# A nanobody against nicotinic acid mononucleotide adenyltransferase

Target, nicotinic acid mononucleotide adenyltransferase from Flavobacteriales: MRKIVLVLMMLFVGLVYSQEDKKVTYEQKGDLVQATYYYDNGQVEQQGFFKQEKLHGEWKYYNEEGKEIAVGSYNLGKKVGKWTFKNDDSTKEVEYLDGKVINVSEVANSGS

Starting nanobody: QVQLQESGGGLEQAGDSLRLSCAASGLTSSSYVLGWFRQAPGKEREFVAYISSIGGSTYYTNSVKGRFTISRDNAKNTVYLQMNSLKPEDTAVYYCARSISLINSDDEHTYRYWGQGTQVTVSS

Modelled complex:
């Protein structure tokens, strides 16, 4: 029974399936798996890639209104490069080298 | 808006136990990560532990592993930090924080919402 359920779930790439009260879809893209997580209201919460079952590539994060609130990249589970985190009043940019913070800057948002 | 309120701090003696609470309100997703950070006088704020809503995964900084336990009560939207075998080095203001998403780390920059902190003082 468990084996049959596992196989069926693996055969429905890109389908939304319930797992412990959350909605997530997976789509195979070459050697990457694109994952999309959803809020209860159906809006995208976050989307990005896995490689070898680790966070990899670009990941984007959204609020429940669909606005991007963060974006950055992973290399096999470690944050790398420039990450941008947006608050209502400011944008924070954090530079990572192999998971370590090497620079932080923050500027007020100009959307008055 | 997400709001976080810590409670349970106080003055303890080395070897004692203390439980901190973090009550969260304004949550708009069942998928979140809550973390505990602390800041000792004159030091940078440091990660202590986090718990993820997915599967209840936990992670601890090395200095508290085996002594501190993070847990959650979803019905109360509350996360706890049970601190056993307290040491003077645990003296700090403890902050709870909520990440931007399900996927998180020991990096404070990924936490969007922060409480005001609760003081824990451990005397020798």
């Amino acid at each position: 029974m468990r084996k049959i359920v596992l196989v069926l779930m693996m055969l429905f790439v890109g389908l939304v399936y319930s797992q412990e009260d959350k909605k997530v879809t997976y789509e195979q893209k070459g050697d990457l798996v694109q994952a999309t997580y959803y809020y209860d209201n159906g809006q995208v919460e976050q989307q990005g890639f896995f490689k070898q079952e680790k966070l990899h590539g670009e990941w984007k994060y959204y609020n429940e209104e669909g606005k991007e609130i963060a974006v950055g990249s992973y290399n096999l589970g470690k944050k790398v490069g420039k990450w941008t985190f947006k608050n209502d009043d400011s944008t924070k940019e954090v530079e990572y080298l192999d998971g370590k913070v090497i620079n932080v800057s923050e500027v007020a948002n100009s959307g008055s | 808006q997400v709001q976080l309120q810590e409670s349970g701090g106080g003055l303890e003696q080395a070897g004692d136990s203390l439980r901190l609470s973090c009550a969260a309100s304004g949550l708009t997703s069942s998928s979140y990560v809550l973390g505990w950070f602390r800041q000792a006088p004159g030091k940078e704020r440091e990660f202590v532990a986090y718990i993820s809503s997915i599967g209840g995964s936990t992670y601890y900084t090395n200095s508290v592993k085996g002594r501190f336990t993070i847990s959650r009560d979803n019905a109360k939207n509350t996360v706890y930090l049970q601190m056993n075998s307290l040491k003077p080095e645990d003296t700090a203001v403890y902050y709870c924080a909520r990440s931007i998403s399900l996927i998180n780390s020991d990096d404070e920059h990924t936490y969007r919402y922060w409480g005001q902190g609760t003081q824990v003082t451990v005397s020798s």

The site lay mostly on the target's strands, where aromatic residues (Tyr37, Tyr61, Phe85, Tyr96) and aliphatic ones (Leu55, Ile69, Val94, Val104) sat among charged groups. The nanobody's CDR3 covered most of this surface, while CDR1 met target Tyr39, Glu45 and Glu64, and CDR2 touched target Lys22. Residues are numbered sequentially along each chain, without an antibody scheme.

All structures and binding outcomes here were predicted by computation, and none was measured. Each variant was built on, and compared with, the best design so far, called the template.

## CDR3 at target Tyr37 and Ile69

L102I, in CDR3, was predicted to be neutral. Isoleucine rested on target Tyr37 as leucine had, so either branched hydrocarbon seemed to suit the ring. The binder shifted and its His109 gained a hydrogen bond to target Lys92, with no net benefit. The template was kept.

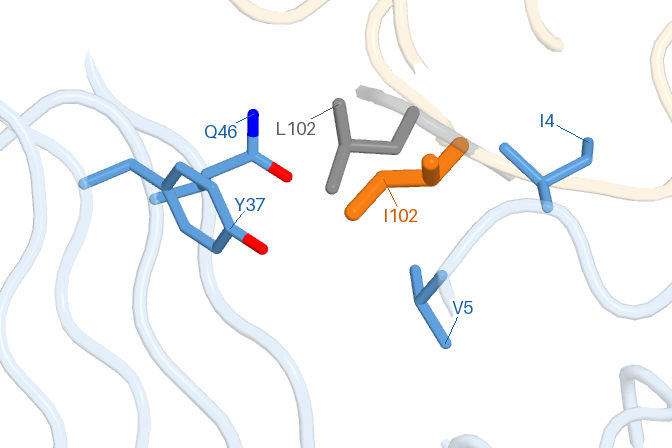
L102I near target Tyr37 and Gln46, with the old side chain in gray, the new one in orange and target residues in blue. The close-ups each come from a single predicted structure, whose polar contacts are dashed; the text goes by what most predictions agree on, which may be fewer bonds.

R112F, near the end of CDR3, was predicted to be harmless but was not adopted. Arginine had lain against target Ile69 and hydrogen-bonded to the backbone of target Lys86. Phenylalanine gave up that bond, kept Ile69 and reached target Phe85. The added nonpolar contact may have paid for the lost polar one.

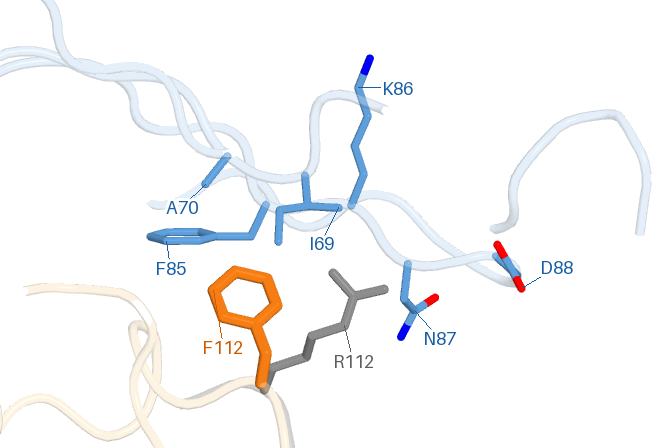
R112F beside target Ile69, Phe85 and Lys86.

## Contacts across CDR1 and CDR3

S29D in CDR1, together with D107E in CDR3, was computed to be strongly unfavorable. In the template, Ser29 touched target Tyr39 and hydrogen-bonded to target Glu45, while Asp107 lay against target Tyr96 and hydrogen-bonded to it. The variant could not be placed reliably on the target. A new carboxylate beside Glu45 may have been repelled, or the longer glutamate may have overshot Tyr96; the two effects could not be separated.

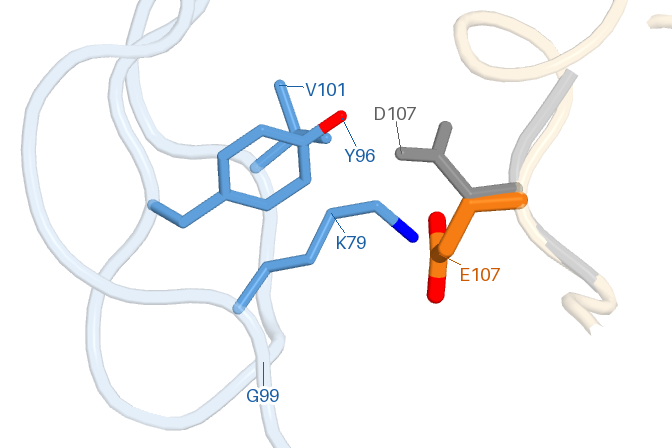
D107E laid onto the template's pose, near target Lys79, Tyr96 and Val101.

A variant pairing S30L in CDR1 with I100T in CDR3 scored far below the template. Binder Ser30 had made no steady contact, whereas Ile100 had sat against target Tyr61 and Phe85. No dependable binding mode emerged for the variant. A smaller, polar threonine would plausibly cover those rings poorly, although the new leucine might also have contributed.

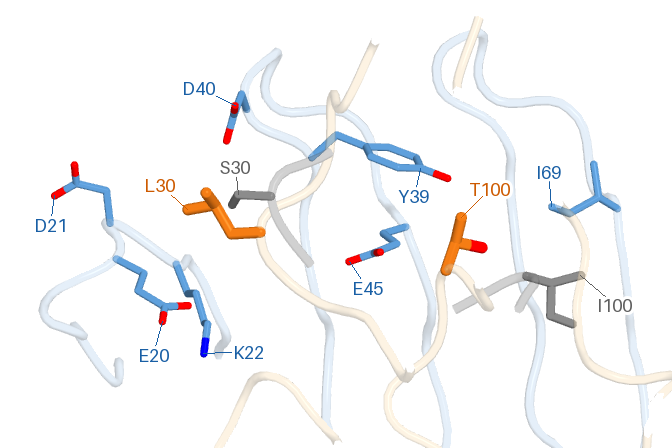
I100T and S30L, with target Lys22, Tyr39, Glu45 and Ile69 among the residues drawn.

The CDR3 changes T110Q and R112Q were together predicted to be harmful. Binder Thr110 had leaned on target Lys79, and Arg112 had engaged target Ile69 and Lys86. With glutamine at both positions, the binder's placement became uncertain. Glutamine may have offered Ile69 less surface than arginine or phenylalanine did, but neither change was tested alone.

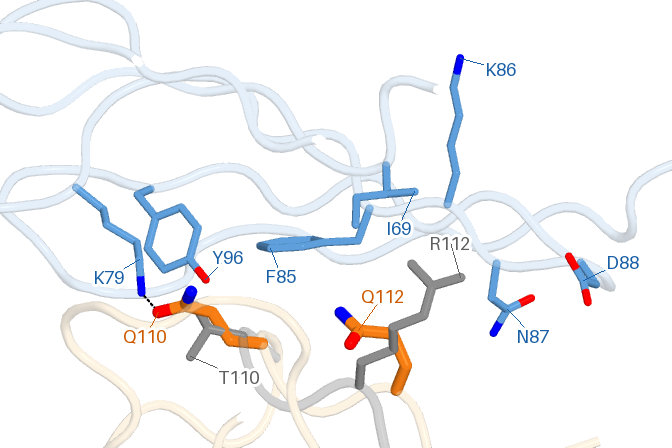
T110Q and R112Q near target Ile69, Lys79, Phe85 and Lys86.

## Small residues in CDR2 and CDR1

G55H, in CDR2, scored level with the template and was left out. Neither glycine nor histidine made a lasting contact with the target, which probably explained why the bulkier ring made no difference.

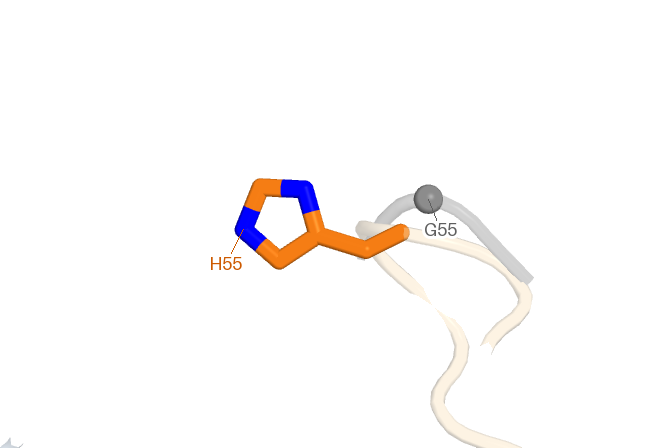
G55H, with no target residue close enough to be drawn.

With S29G, in CDR1, the nanobody was predicted to bind more tightly. Glycine lost the serine's hydrogen bond to target Glu45 and only grazed that residue and target Tyr39. The binder shifted, and its His109 now lay against target Lys92 and hydrogen-bonded to it. That bond had also appeared with L102I, without benefit, so it was unlikely to be the whole explanation. Glycine's small size and flexible backbone may have let the loop settle more comfortably. S29G entered the template.

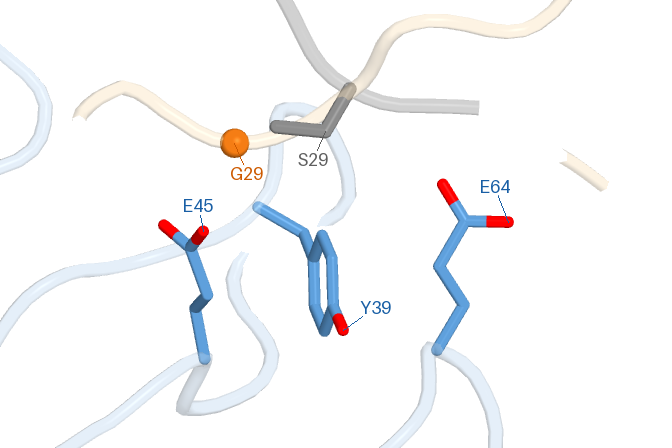
S29G beside target Tyr39, Glu45 and Glu64.

## CDR3 along the strands

Combining I100G and I103Y in CDR3 was predicted to be highly deleterious. Binder Ile100 had covered target Tyr61 and Phe85, and Ile103 had met target Leu55 and Tyr74. The modelled complex was too uncertain to show new contacts. Glycine could have left the aromatic patch bare, or tyrosine could have crowded its neighbors, and this variant alone could not say which.

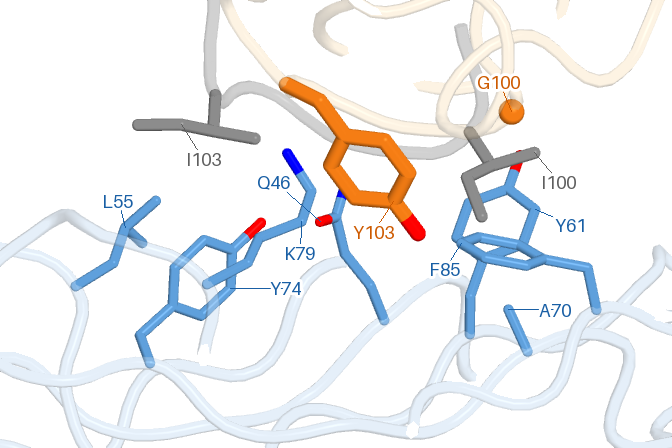
I100G and I103Y laid onto the template's pose, near target Leu55, Tyr61, Tyr74 and Phe85.

R112E was computed to be very unfavorable. Arginine had held target Ile69 and the backbone of Lys86, whereas the glutamate variant found no convincing position on the target. Because phenylalanine had been tolerated here, losing the positive charge or the hydrogen bond seemed an insufficient cause. More likely, a carboxylate was ill suited to lie by nonpolar Ile69 and near target Asp88.

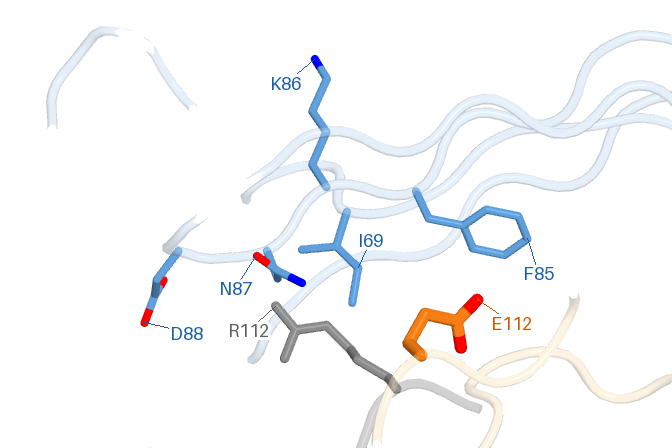
R112E near target Ile69, Lys86 and Asp88.

T110L was predicted to be neutral. Leucine kept the threonine's contact with target Lys79 and extended to target Trp83 and Phe85. As the binder moved, its Asp107 formed a salt bridge with Lys79, and its His109 traded packing against target Lys92 for Phe85. There appeared to be room for a larger hydrophobic group but no reward for it, so Thr110 stayed.

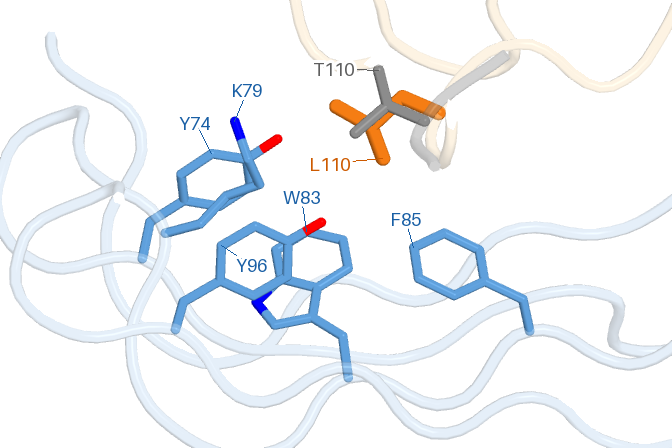
T110L beside target Lys79, Trp83 and Phe85.

R98L, at the base of CDR3, gave a nanobody predicted to bind more weakly. Arginine had only brushed target Glu45, and leucine had no steady partner. Elsewhere, binder Ile100 lost target Phe85, although binder Thr28, Ile103 and His109 gained contacts with target Asp40, Gly77 and Val101, respectively. Arg98 may have supported the loop's shape or offset the charge of Glu45, roles that need little direct contact.

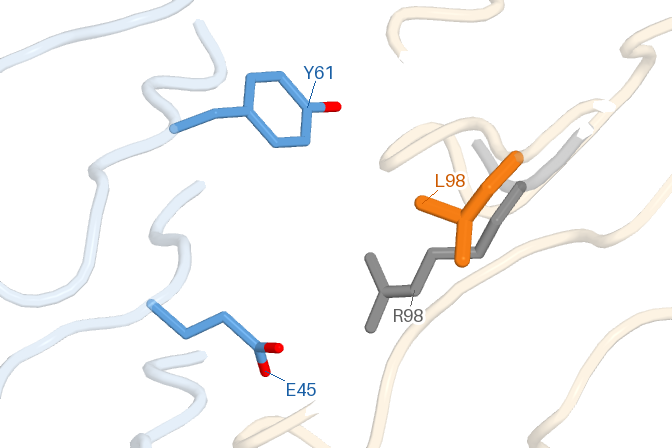
R98L near target Glu45 and Tyr61.

I103Y on its own was predicted to be beneficial. Isoleucine had touched target Leu55 and Tyr74; tyrosine kept Leu55, reached target Phe50 and hydrogen-bonded to target Tyr37. A ring tipped with a hydroxyl seemed well matched to this partly polar patch. The binder also shifted: its Ser31 backbone bonded to target Glu45, its Asp107 formed a salt bridge with target Lys79, its His109 packed against target Phe85 in place of Lys92, and its Thr110 no longer leaned on Lys79.

I103Y joined S29G in the template. Since the same change had fared so badly alongside I100G, removal of the Ile100 side chain was the likely cause of that earlier loss.

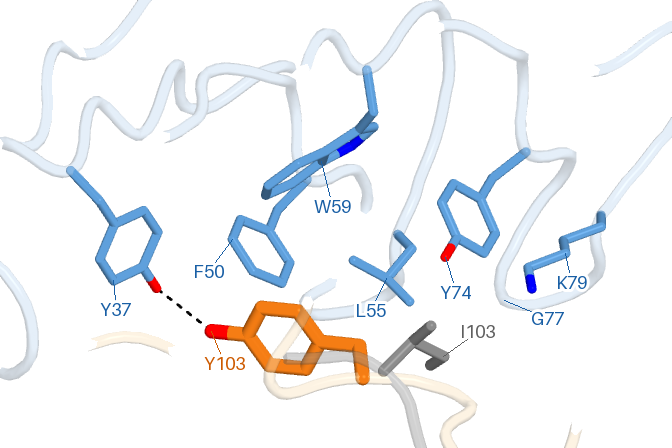
I103Y among target Tyr37, Phe50, Leu55 and Tyr74.

## Around target Tyr37, Glu45 and Val94

S31E, in CDR1, scored below the template. Serine had nestled against target Tyr37 while its backbone hydrogen-bonded to target Glu45 and Gln46. Glutamate kept none of this, probably because a longer, acidic side chain could not sit so close to Glu45. Binder Arg98 gained a salt bridge to Glu45 and binder Leu102 settled on Tyr37, but the bridge between binder Asp107 and target Lys79 was lost.

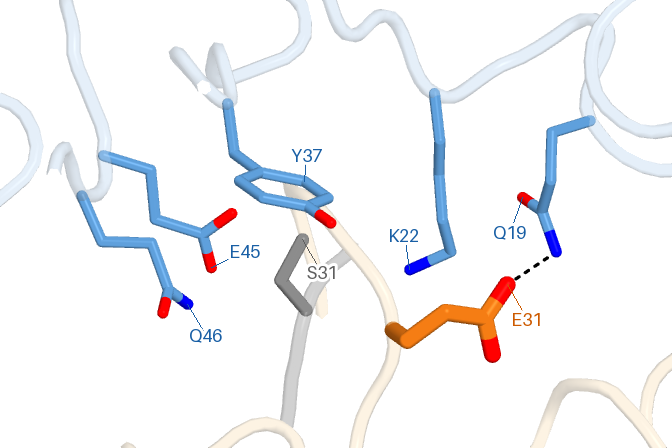
S31E near target Tyr37, Glu45 and Gln46.

H109A, in CDR3, was predicted to be severely harmful. Histidine had spanned target Phe85, Val94 and Val104, and alanine reached only Phe85. New contacts from binder Arg98, Leu102 and Thr110 to target Glu45, Tyr37 and Phe85, respectively, did not make up the difference. The ring's reach across the valines therefore appeared to be an important part of the interface.

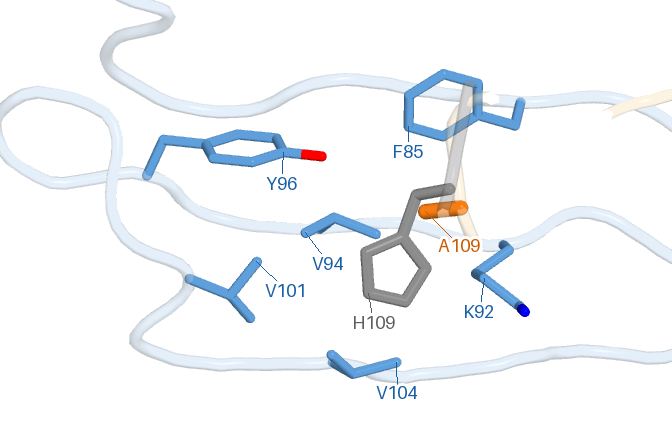
H109A beside target Phe85, Val94 and Val104.

I54S in CDR2 and L102A in CDR3 were jointly predicted to be helpful. In this template Ile54 had no steady contact and Leu102 only skimmed target Tyr37, and neither replacement engaged the target. Binder Ser30 gained a hydrogen bond to the backbone of target Tyr38, while binder Tyr103 lost target Phe50. Trimming underused hydrophobic side chains may have let CDR1 seat more closely, but the contacts gave no clear explanation, and neither change could be credited alone. Both entered the template.

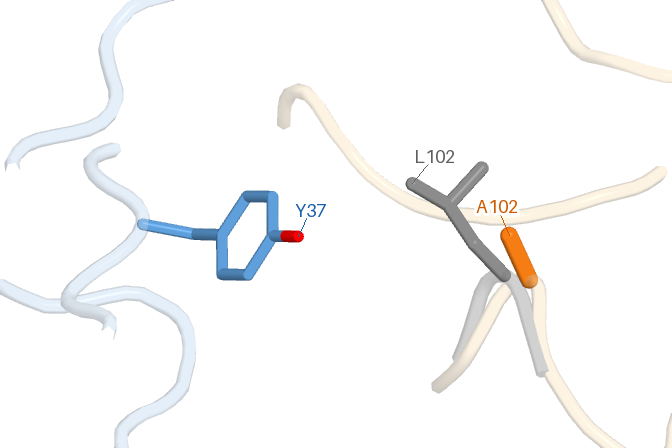
L102A beside target Tyr37.

S31E, tried on this updated template, was computed to be strongly unfavorable. Binder Ser31 had again rested on target Tyr37, with its backbone bonded to target Glu45 and Gln46, and this time the variant had no trustworthy placement. Bulk and charge repulsion remained the likely causes, perhaps harder to accommodate now that neighboring Ser30 was also bonded to the target.

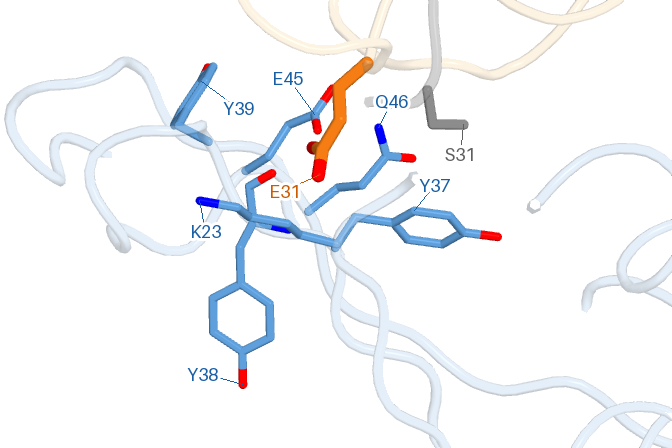
S31E laid onto the template's pose, near target Tyr37, Tyr38, Glu45 and Gln46.

## The whole interface

The best design carried S29G, I54S, L102A and I103Y. It scored far above the starting nanobody, and its interface was predicted with confidence.

Final nanobody: QVQLQESGGGLEQAGDSLRLSCAASGLTGSSYVLGWFRQAPGKEREFVAYISSSGGSTYYTNSVKGRFTISRDNAKNTVYLQMNSLKPEDTAVYYCARSISAYNSDDEHTYRYWGQGTQVTVSS

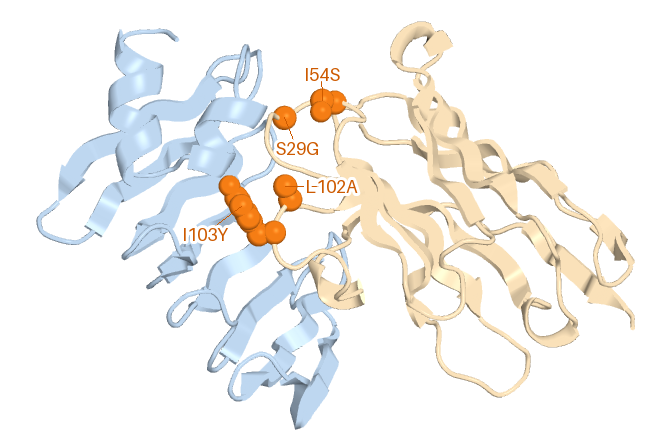
The final complex, with the target in pale blue, the binder in pale orange and the side chains that differ from the start as orange spheres.

In CDR3, the predictions favored side chains large enough to cover the target's nonpolar patches: Ile100 on target Tyr61 and Phe85, His109 across target Phe85, Val94 and Val104, and Tyr103 on target Leu55 with a hydrogen bond to target Tyr37. Binder position 112 accepted arginine or phenylalanine against target Ile69, and arginine was preferred to leucine at position 98. Binder Asp107 paired with target Lys79 and Tyr96, though it was never changed alone.

In CDR1, the predictions favored small, uncharged residues, with glycine at 29 and serines at 30 and 31 hydrogen-bonding around target Glu45. Binder positions 54 and 102 needed no bulk, and adding it at 55 or 110 brought nothing. The changes to avoid were acidic side chains at 31 and 112, and possibly at 29, along with shortening His109 or, probably, Ile100.